Client: What is the starting design, and how does it sit? It is a nanobody against an archaeal Sm domain-containing protein.

Target: MRPLTLLMKSVGSNVRLKLKDNSIYVGRLIECDEHMNVILQNAQEIIDEEKRIGYGKIFIRGNNILYIIISPGK

Nanobody: EVQLVESGGGLVRAGGSLRLSCAASLRTYTLVIKQVGWFRQDPGKEREFVAAIRWSDGSTSYPDSVKGRFTISKDNARNAVYLQMNNLKPEDTAVYYCAVFLKPRTSNEYAIYWGQGTQVTVSS

Backbone model:
């Protein structure tokens, strides 16, 4: 029943996360570890309503994350 | 949309006690707290799980390093949790972060929010 079990069960889901520098990323969660480090696939940084920057696969350290919103697929 | 405020940190001598608080402010009534956890981190080290409480039934979880010394509790009315830390040791020195696991009432989405952290320092 650890909090990290919920995140690990969400591998494969689309996520939106915000970092401490206020940047926002969306992508598909393909890996995570016990320290909340994550790898996103098809990652995009949302700059504003009209602009996104694609990065493909990115690694994000858990200690930089302010929040994660996880949207499980059907 | 969600604000977390940690408090209660400070300097304490070994063997002493501290009580940390984490208050969650939810701006929408459609989000439900599912779980709250405490983590701690020293500079240069990985974040360590410390305590968790499930909101629905109050069940708790602790690693062996703090079991018997730390107690997590909740206050449903205030959307708050507390971490009572007894018999503190120098190795408990860290920045303590709360994390709130939320779910919308009408979807399967989950959100995890982190606080800014509160410093706990235990002197020998």
């Amino acid at each position: 029943m650890r909090p990290l079990t919920l995140l690990m069960k969400s591998v494969g889901s689309n996520v939106r996360l915000k970092l401490k520098d206020n940047s926002i990323y969306v992508g598909r969660l393909i890996e995570c570890d016990e320290h909340m480090n994550v790898i996103l696939q098809n990652a995009q940084e949302i700059i504003d309503e009209e602009k996104r920057i694609g990065y493909g696969k990115i690694f994000i350290r858990g200690n930089n994350i302010l929040y994660i919103i996880i949207s499980p697929g059907k | 949309e969600v604000q977390l405020v940690e408090s209660g940190g400070g300097l304490v001598r070994a063997g002493g006690s501290l009580r940390l608080s984490c208050a969650a402010s939810l701006r929408t009534y459609t989000l439900v707290i599912k779980q709250v956890g405490w983590f701690r981190q020293d500079p240069g080290k990985e974040r360590e799980f410390v305590a968790a409480i499930r909101w629905s039934d109050g069940s708790t979880s602790y690693p062996d390093s703090v079991k018997g010394r730390f107690t997590i509790s909740k206050d449903n009315a205030r959307n708050a949790v507390y971490l009572q830390m007894n018999n503190l040791k120098p190795e408990d020195t860290a920045v303590y972060y709360c994390a709130v696991f939320l779910k919308p009432r009408t979807s399967n989405e989950y959100a995890i929010y982190w606080g800014q952290g509160t410093q706990v320092t235990v002197s020998s």

Consultant: The structures and binding effects here are inferred by computation, not observed. Numbering is sequential along each chain. The nanobody's CDR3 runs along a target strand, with Tyr110, Ile112 and framework Trp114 pairing backbone to backbone with target Ile70, Ile68 and Leu66. Binder Gln35, Phe39, Phe49, Ala52 and Phe101 surround target Pro3, in a helix, while binder Glu46 forms a salt bridge with target Arg61.

Client: What does Ser59Val do to the binder?

Consultant: Ser59, in CDR2, has no steady target contact. The mutation is predicted to be tolerated. Valine finds no lasting partner either, and the starting sequence remains the working design.

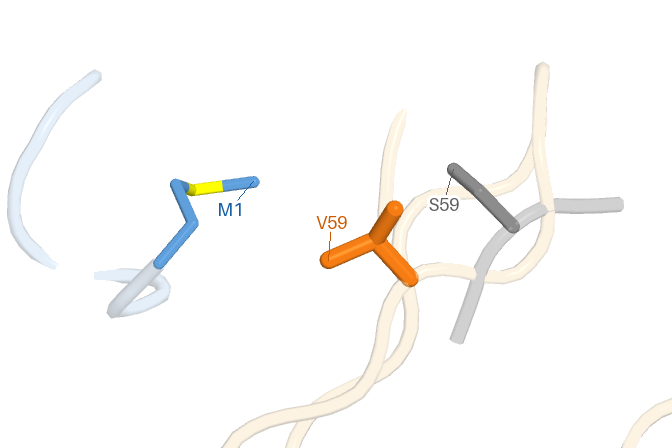
Ser59Val near target Met1, with the old side chain gray, the new one orange and target residues blue. Each close-up shows one of several predicted models, with close polar atoms joined by dashes; the text follows the consensus of the predictions, so the two can differ.

Client: And Thr28Ser/Thr30Ser?

Consultant: Both threonines lie in CDR1, off the interface. Predicted affinity is about the same, so neither mutation is kept. The serines also stay clear, suggesting that the lost methyl groups matter little.

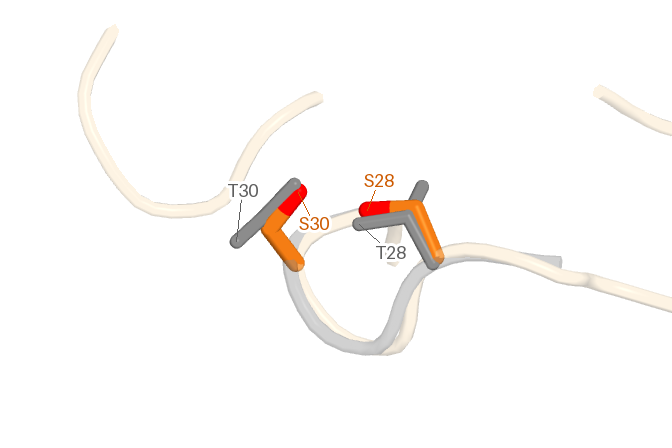
Thr28Ser/Thr30Ser, with no target residue close enough to draw.

Client: What about Gln35Ala/Pro104Asp?

Consultant: Gln35, in CDR1, hydrogen-bonds to the backbone of target Met1 and rests against Pro3; Pro104, in CDR3, has no steady contact. The pair is computed to be neutral and is not adopted. Ala35 only grazes target Met1 and Asp104 stays clear, though new packing on target Arg2 and Ile69 may compensate.

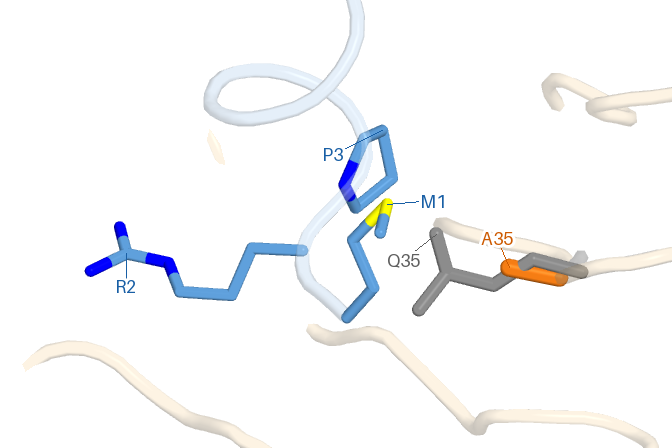
Gln35Ala beside target Met1, Arg2 and Pro3.

Client: How does Arg54Gly/Tyr110Arg/Ala111Lys/Tyr113His fare?

Consultant: Arg54, in CDR2, brushes target Met1. Tyr110, Ala111 and Tyr113 lie against target Leu6, Ile69 and Tyr67, respectively. The mutant is predicted to be damaging and is dropped. No reliable pose emerges. Adding charge along a hydrophobic strand may be costly, but no single mutation can be blamed.

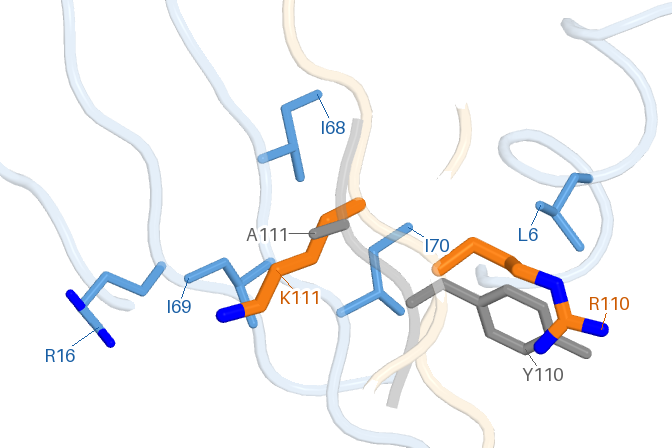
Tyr110Arg and Ala111Lys, laid onto the earlier pose, near target Leu6, Arg16 and Ile68 to Ile70.

Client: What happens with Thr28Ser/Lys34Leu?

Consultant: Neither CDR1 residue holds a target contact. The pair is computed to be favorable and enters the working design. The replacements stay clear too; binder Ile112 gains packing on target Ile70, while Gln35 loses its hydrogen bond. Since Thr28Ser appeared in a neutral mutant, Leu34 is the likelier contributor, perhaps indirectly.

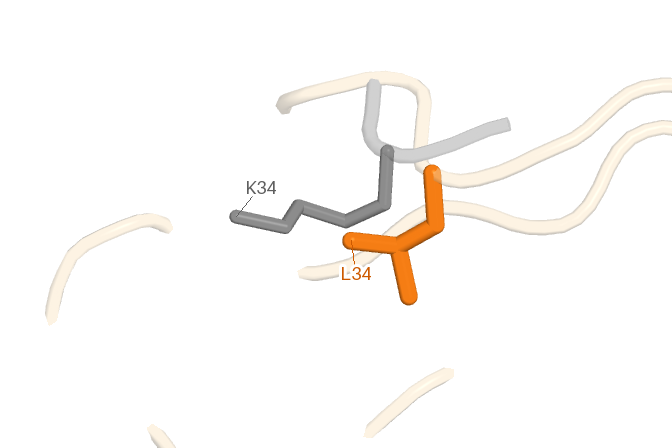
Lys34Leu, with no target residue within drawing range.

Client: And Pro104Asp alone?

Consultant: Pro104 still has no steady partner. Predicted affinity is higher, so the mutation is kept. Asp104 makes no lasting contact, but binder Gln35 regains its bond to target Met1, while Tyr110 loses hydrogen bonds to target Leu6 and Ser10. Removing proline may let CDR3 settle differently, a benefit not apparent in the earlier pairing with Gln35Ala.

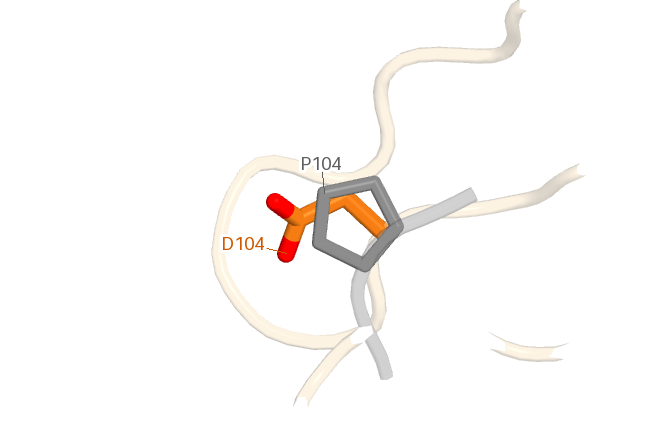
Pro104Asp, with no target residue near enough to show.

Client: What about Ser61Asn/Phe101Leu/Tyr110Asp/Ile112Leu?

Consultant: Ser61, in CDR2, grazes target Arg2, and Phe101 nestles against target Pro3, Leu6 and Met36. Tyr110 and Ile112 pair with the strand, the tyrosine also covering target Leu6 and Ile70. This mutant is predicted to destabilize the complex greatly and is discarded. Its pose is uncertain; losing both aromatic rings from hydrophobic surfaces is a plausible cause.

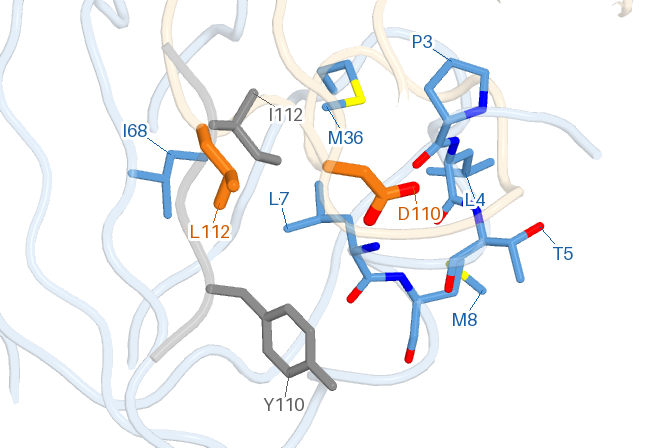
Ile112Leu and Tyr110Asp, laid onto the earlier pose, with target residues including Pro3, Leu7, Met36 and Ile68.

Client: And Tyr29Pro/Arg54Asp/Lys103Tyr/Thr106Ala?

Consultant: Of these residues, spread over all three CDRs, only Arg54 reaches the target, brushing Met1. The combination is predicted to be advantageous and is carried forward. No replacement makes a steady contact. Binder Gln35 gains packing on target Leu6, and Tyr110 shifts from Leu6 to target Pro72. Loop shape or reduced positive charge could matter, but the contacts leave the gain unexplained.

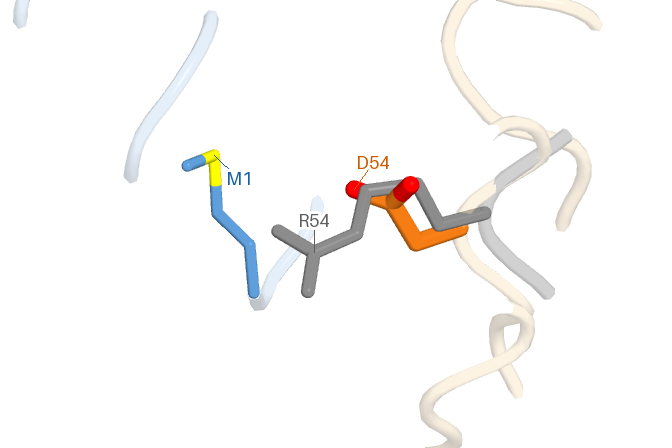
Arg54Asp near target Met1.

Client: What does Phe101Tyr do?

Consultant: Phe101 sits against target Pro3, Leu6 and Met36. The mutation is predicted to be tolerated, without gain, so phenylalanine stays. Tyrosine keeps that packing and hydrogen-bonds to the backbone of target Pro3. The bond may merely repay the cost of taking the hydroxyl out of water.

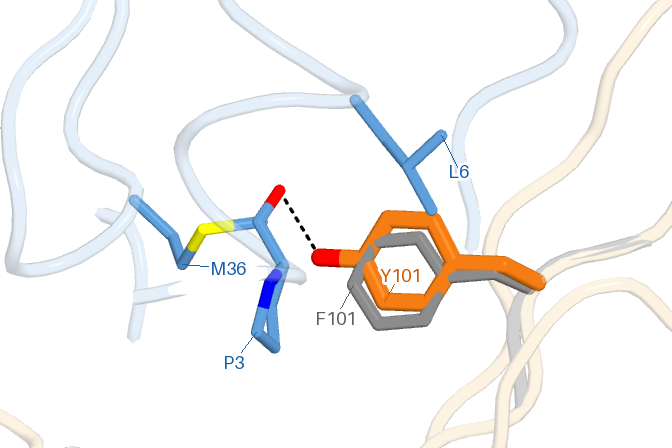
Phe101Tyr with target Pro3, Leu6 and Met36.

Client: How about Asn108Arg/Ile112Leu?

Consultant: Asn108, in CDR3, skims target Pro72, and Ile112 pairs with the backbone of target Ile68. The mutant is predicted to stabilize the complex and becomes the working design. Arg108 still only skims, whereas Leu112 adds side-chain packing on Ile68, and binder Phe101 reaches target Leu7. Leucine, branching farther from the backbone, may fit better, although its effect is not isolated.

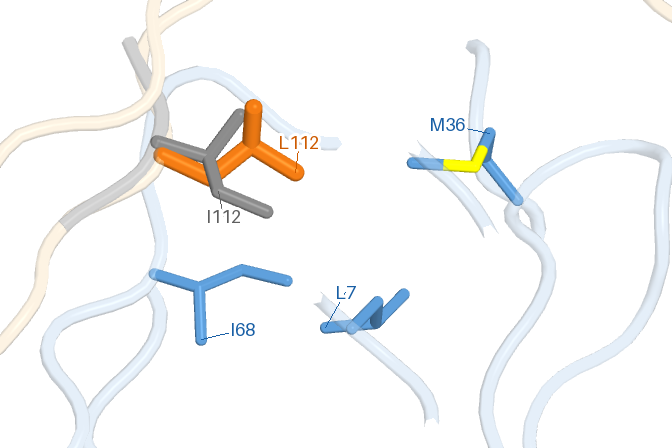
Ile112Leu among target Leu7, Met36 and Ile68.

Client: And Tyr110Phe/Leu112Ile?

Consultant: Tyr110 lies against target Ile70 and Pro72, and Leu112 against target Ile68. Predicted affinity is lower, and the working design stands. Phe110 keeps the tyrosine's contacts, but Ile112 retains only the backbone pairing, and binder Phe101 loses target Leu7. That fits a preference for leucine, though the missing hydroxyl may also count.

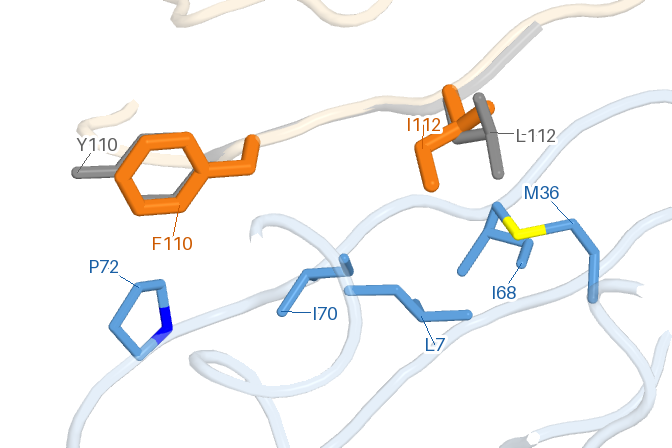
Tyr110Phe/Leu112Ile with target Leu7, Met36, Ile68, Ile70 and Pro72.

Client: What about Ser61Gly/Ala111Lys?

Consultant: Ser61 lightly touches target Arg2, as Ala111 does target Ile68 and Ile69. The pair is computed to be strongly unfavorable and is set aside. Gly61 grazes target Met1, Lys111 presses on Ile69, and binder Phe101 loses target Leu7. Both mutants containing Lys111 fare poorly, suggesting that a long, charged side chain is ill-suited here.

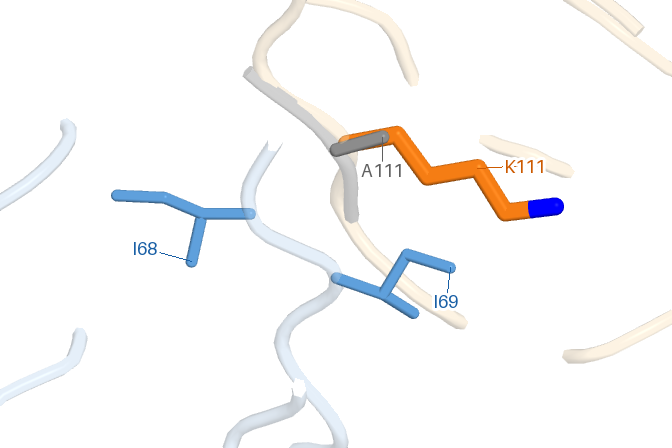
Ala111Lys beside target Ile68 and Ile69.

Client: And Ser59Gly/Ser61Tyr/Phe101Asp/Tyr110Val?

Consultant: The serines brush target Met1 and Arg2. Phe101 covers target Leu6 and Leu7, and Tyr110 target Ile70 and Pro72. Predicted affinity is far lower, so nothing is kept. The mutant has no dependable pose. Aspartate facing leucines is a likely liability, since burying a charge is costly, though the other mutations may contribute.

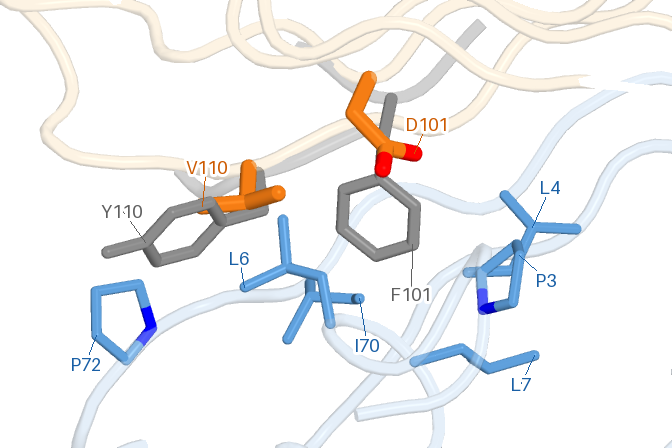
Tyr110Val and Phe101Asp, laid onto the earlier pose, near target Pro3, Leu6, Leu7 and Ile70.

Client: What does Tyr110Arg/Tyr113Phe do?

Consultant: Tyr110 pairs with target Ile70 and rests on it and Pro72; Tyr113 lies across target Tyr67 and Ile69. The mutant is computed to be favorable, and both mutations are adopted. Arg110 keeps the pairing and packing with Ile70, probably using its long aliphatic stem, while Phe113 preserves its predecessor's contacts. Binder Asp54 now bonds to target Met1, and Arg108 settles on Pro72. Credit cannot be divided, but Arg110 alone seems unlikely to explain the earlier setback with Gly54, Lys111 and His113.

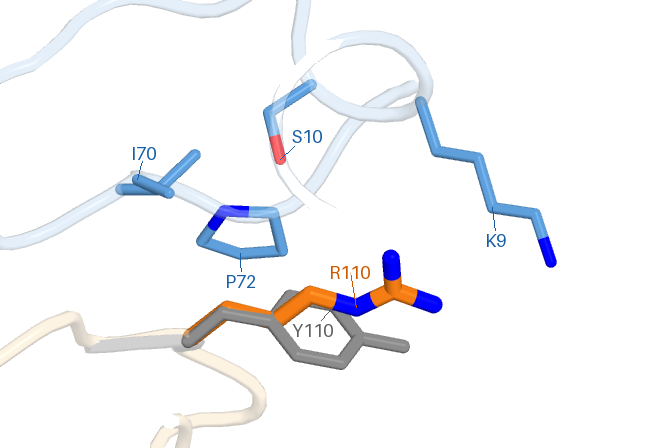
Tyr110Arg with target Lys9, Ser10, Ile70 and Pro72.

Client: How does Ser107Arg/Arg110Asn fare?

Consultant: Ser107, in CDR3, skims target Pro72, while Arg110 pairs with and leans on target Ile70. The mutant is predicted to be highly damaging and is dropped. Arg107 finds no partner, and Asn110 keeps the Ile70 contacts. However, binder Phe101 loses target Pro3 and Met36, and Asp54 loses its bond, so the cost may come from a shifted fit.

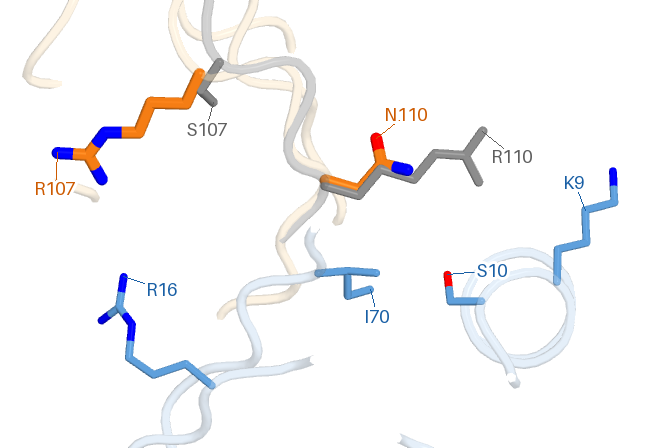
Arg110Asn and Ser107Arg near target Lys9, Ser10, Arg16 and Ile70.

Client: And Ala52Pro/Asp54Arg/Glu109Val/Leu112Ile?

Consultant: Ala52 touches target Pro3, and Asp54 bonds to the backbone of target Met1. Glu109 lies along target Ile69 and Ile70, and Leu112 on Ile68. These mutations are predicted to destabilize the complex severely and are not kept. Pro52 and Arg54 both contact Met1, but its bonds to binder positions 35 and 54 vanish, and Val109 loses Ile70. Ile112 touches target Leu7 and Ile68 here, so the harm may lie elsewhere.

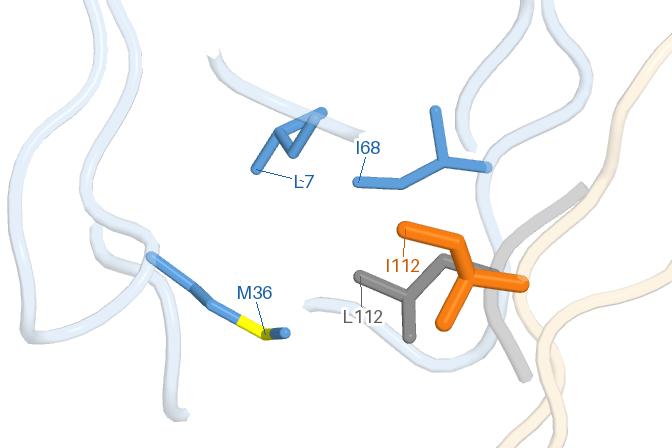
Leu112Ile against target Leu7, Met36 and Ile68.

Client: What about Ser107Asn/Arg110Gly?

Consultant: Ser107 grazes target Pro72, and Arg110 holds target Ile70 through backbone and side chain. Predicted affinity falls sharply, leaving the working design unchanged. No trustworthy pose appears. Glycine offers no side chain for packing and may loosen the paired strand, although Asn107 could share the blame.

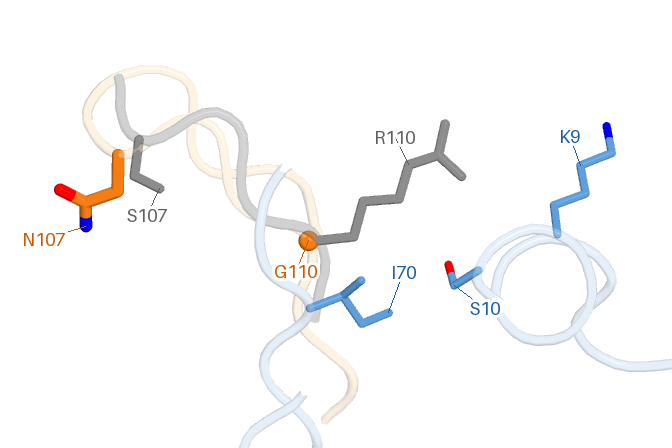
Arg110Gly/Ser107Asn, laid onto the earlier pose, near target Lys9, Ser10 and Ile70.

Client: And Gln35Ala/Arg108Lys/Glu109Tyr/Leu112Val?

Consultant: Gln35 bonds to target Met1 and touches Pro3 and Leu6. Arg108 rests on target Pro72, Glu109 on Ile69 and Ile70, and Leu112 on Ile68. The combination is computed to be very unfavorable and is discarded. Lys108 keeps Pro72, and Tyr109 spreads from Ile69 to Pro72. Yet Ala35 only brushes Leu6, Val112 loses its Ile68 packing, and binder Asp54 loses its bond. Those losses may outweigh the tyrosine's broader reach.

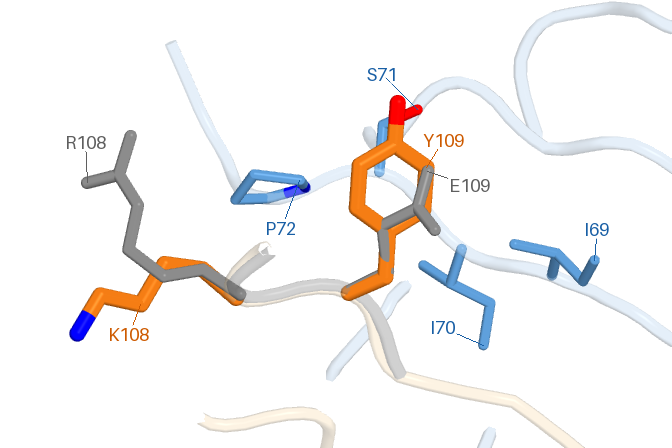
Glu109Tyr and Arg108Lys along target Ile69, Ile70, Ser71 and Pro72.

Client: Which design is best overall?

Consultant: The working design, carrying Thr28Ser/Tyr29Pro/Lys34Leu/Arg54Asp/Lys103Tyr/Pro104Asp/Thr106Ala/Asn108Arg/Tyr110Arg/Ile112Leu/Tyr113Phe. Its predicted affinity is far higher than the starting design's, and its interface is confidently modelled.

Final sequence: EVQLVESGGGLVRAGGSLRLSCAASLRSPTLVILQVGWFRQDPGKEREFVAAIDWSDGSTSYPDSVKGRFTISKDNARNAVYLQMNNLKPEDTAVYYCAVFLYDRASRERALFWGQGTQVTVSS

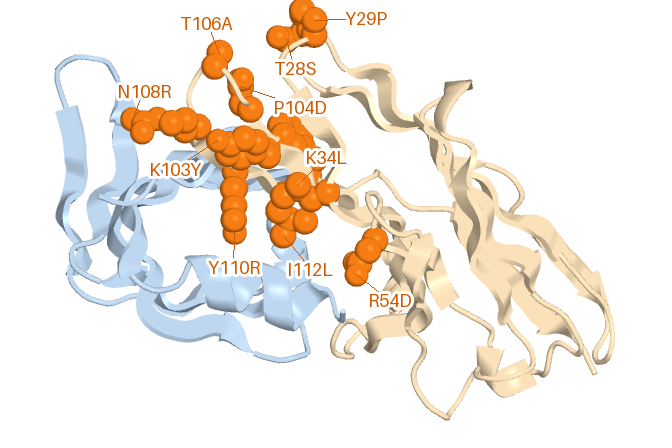
The whole final complex, target pale blue and binder pale orange, with side chains that differ from the start as orange spheres.

Client: So what does this target want from a binder?

Consultant: The predictions favor backbone pairing from binder positions 110, 112 and 114 to target Ile70, Ile68 and Leu66. Along that strand, they favor a large side chain at 110, arginine or tyrosine, a small alanine at 111, leucine at 112 and an aromatic ring at 113. Position 101 suits phenylalanine or tyrosine against the hydrophobic patch around target Pro3, Leu6 and Met36.

Around that core, binder Gln35, Asp54 and Ser61 hydrogen-bond to the backbone of target Met1. Framework Phe39, Phe49 and Trp114 supply packing and Glu46 pairs with target Arg61, though these four positions are never varied. Loop residues without contacts, such as Asp104, can also help.

The predictions argue against lysine at 111, leucine or aspartate at 101, aspartate, asparagine, valine or glycine at 110, and valine at 112. Each appears only alongside other mutations, so these warnings remain inferences.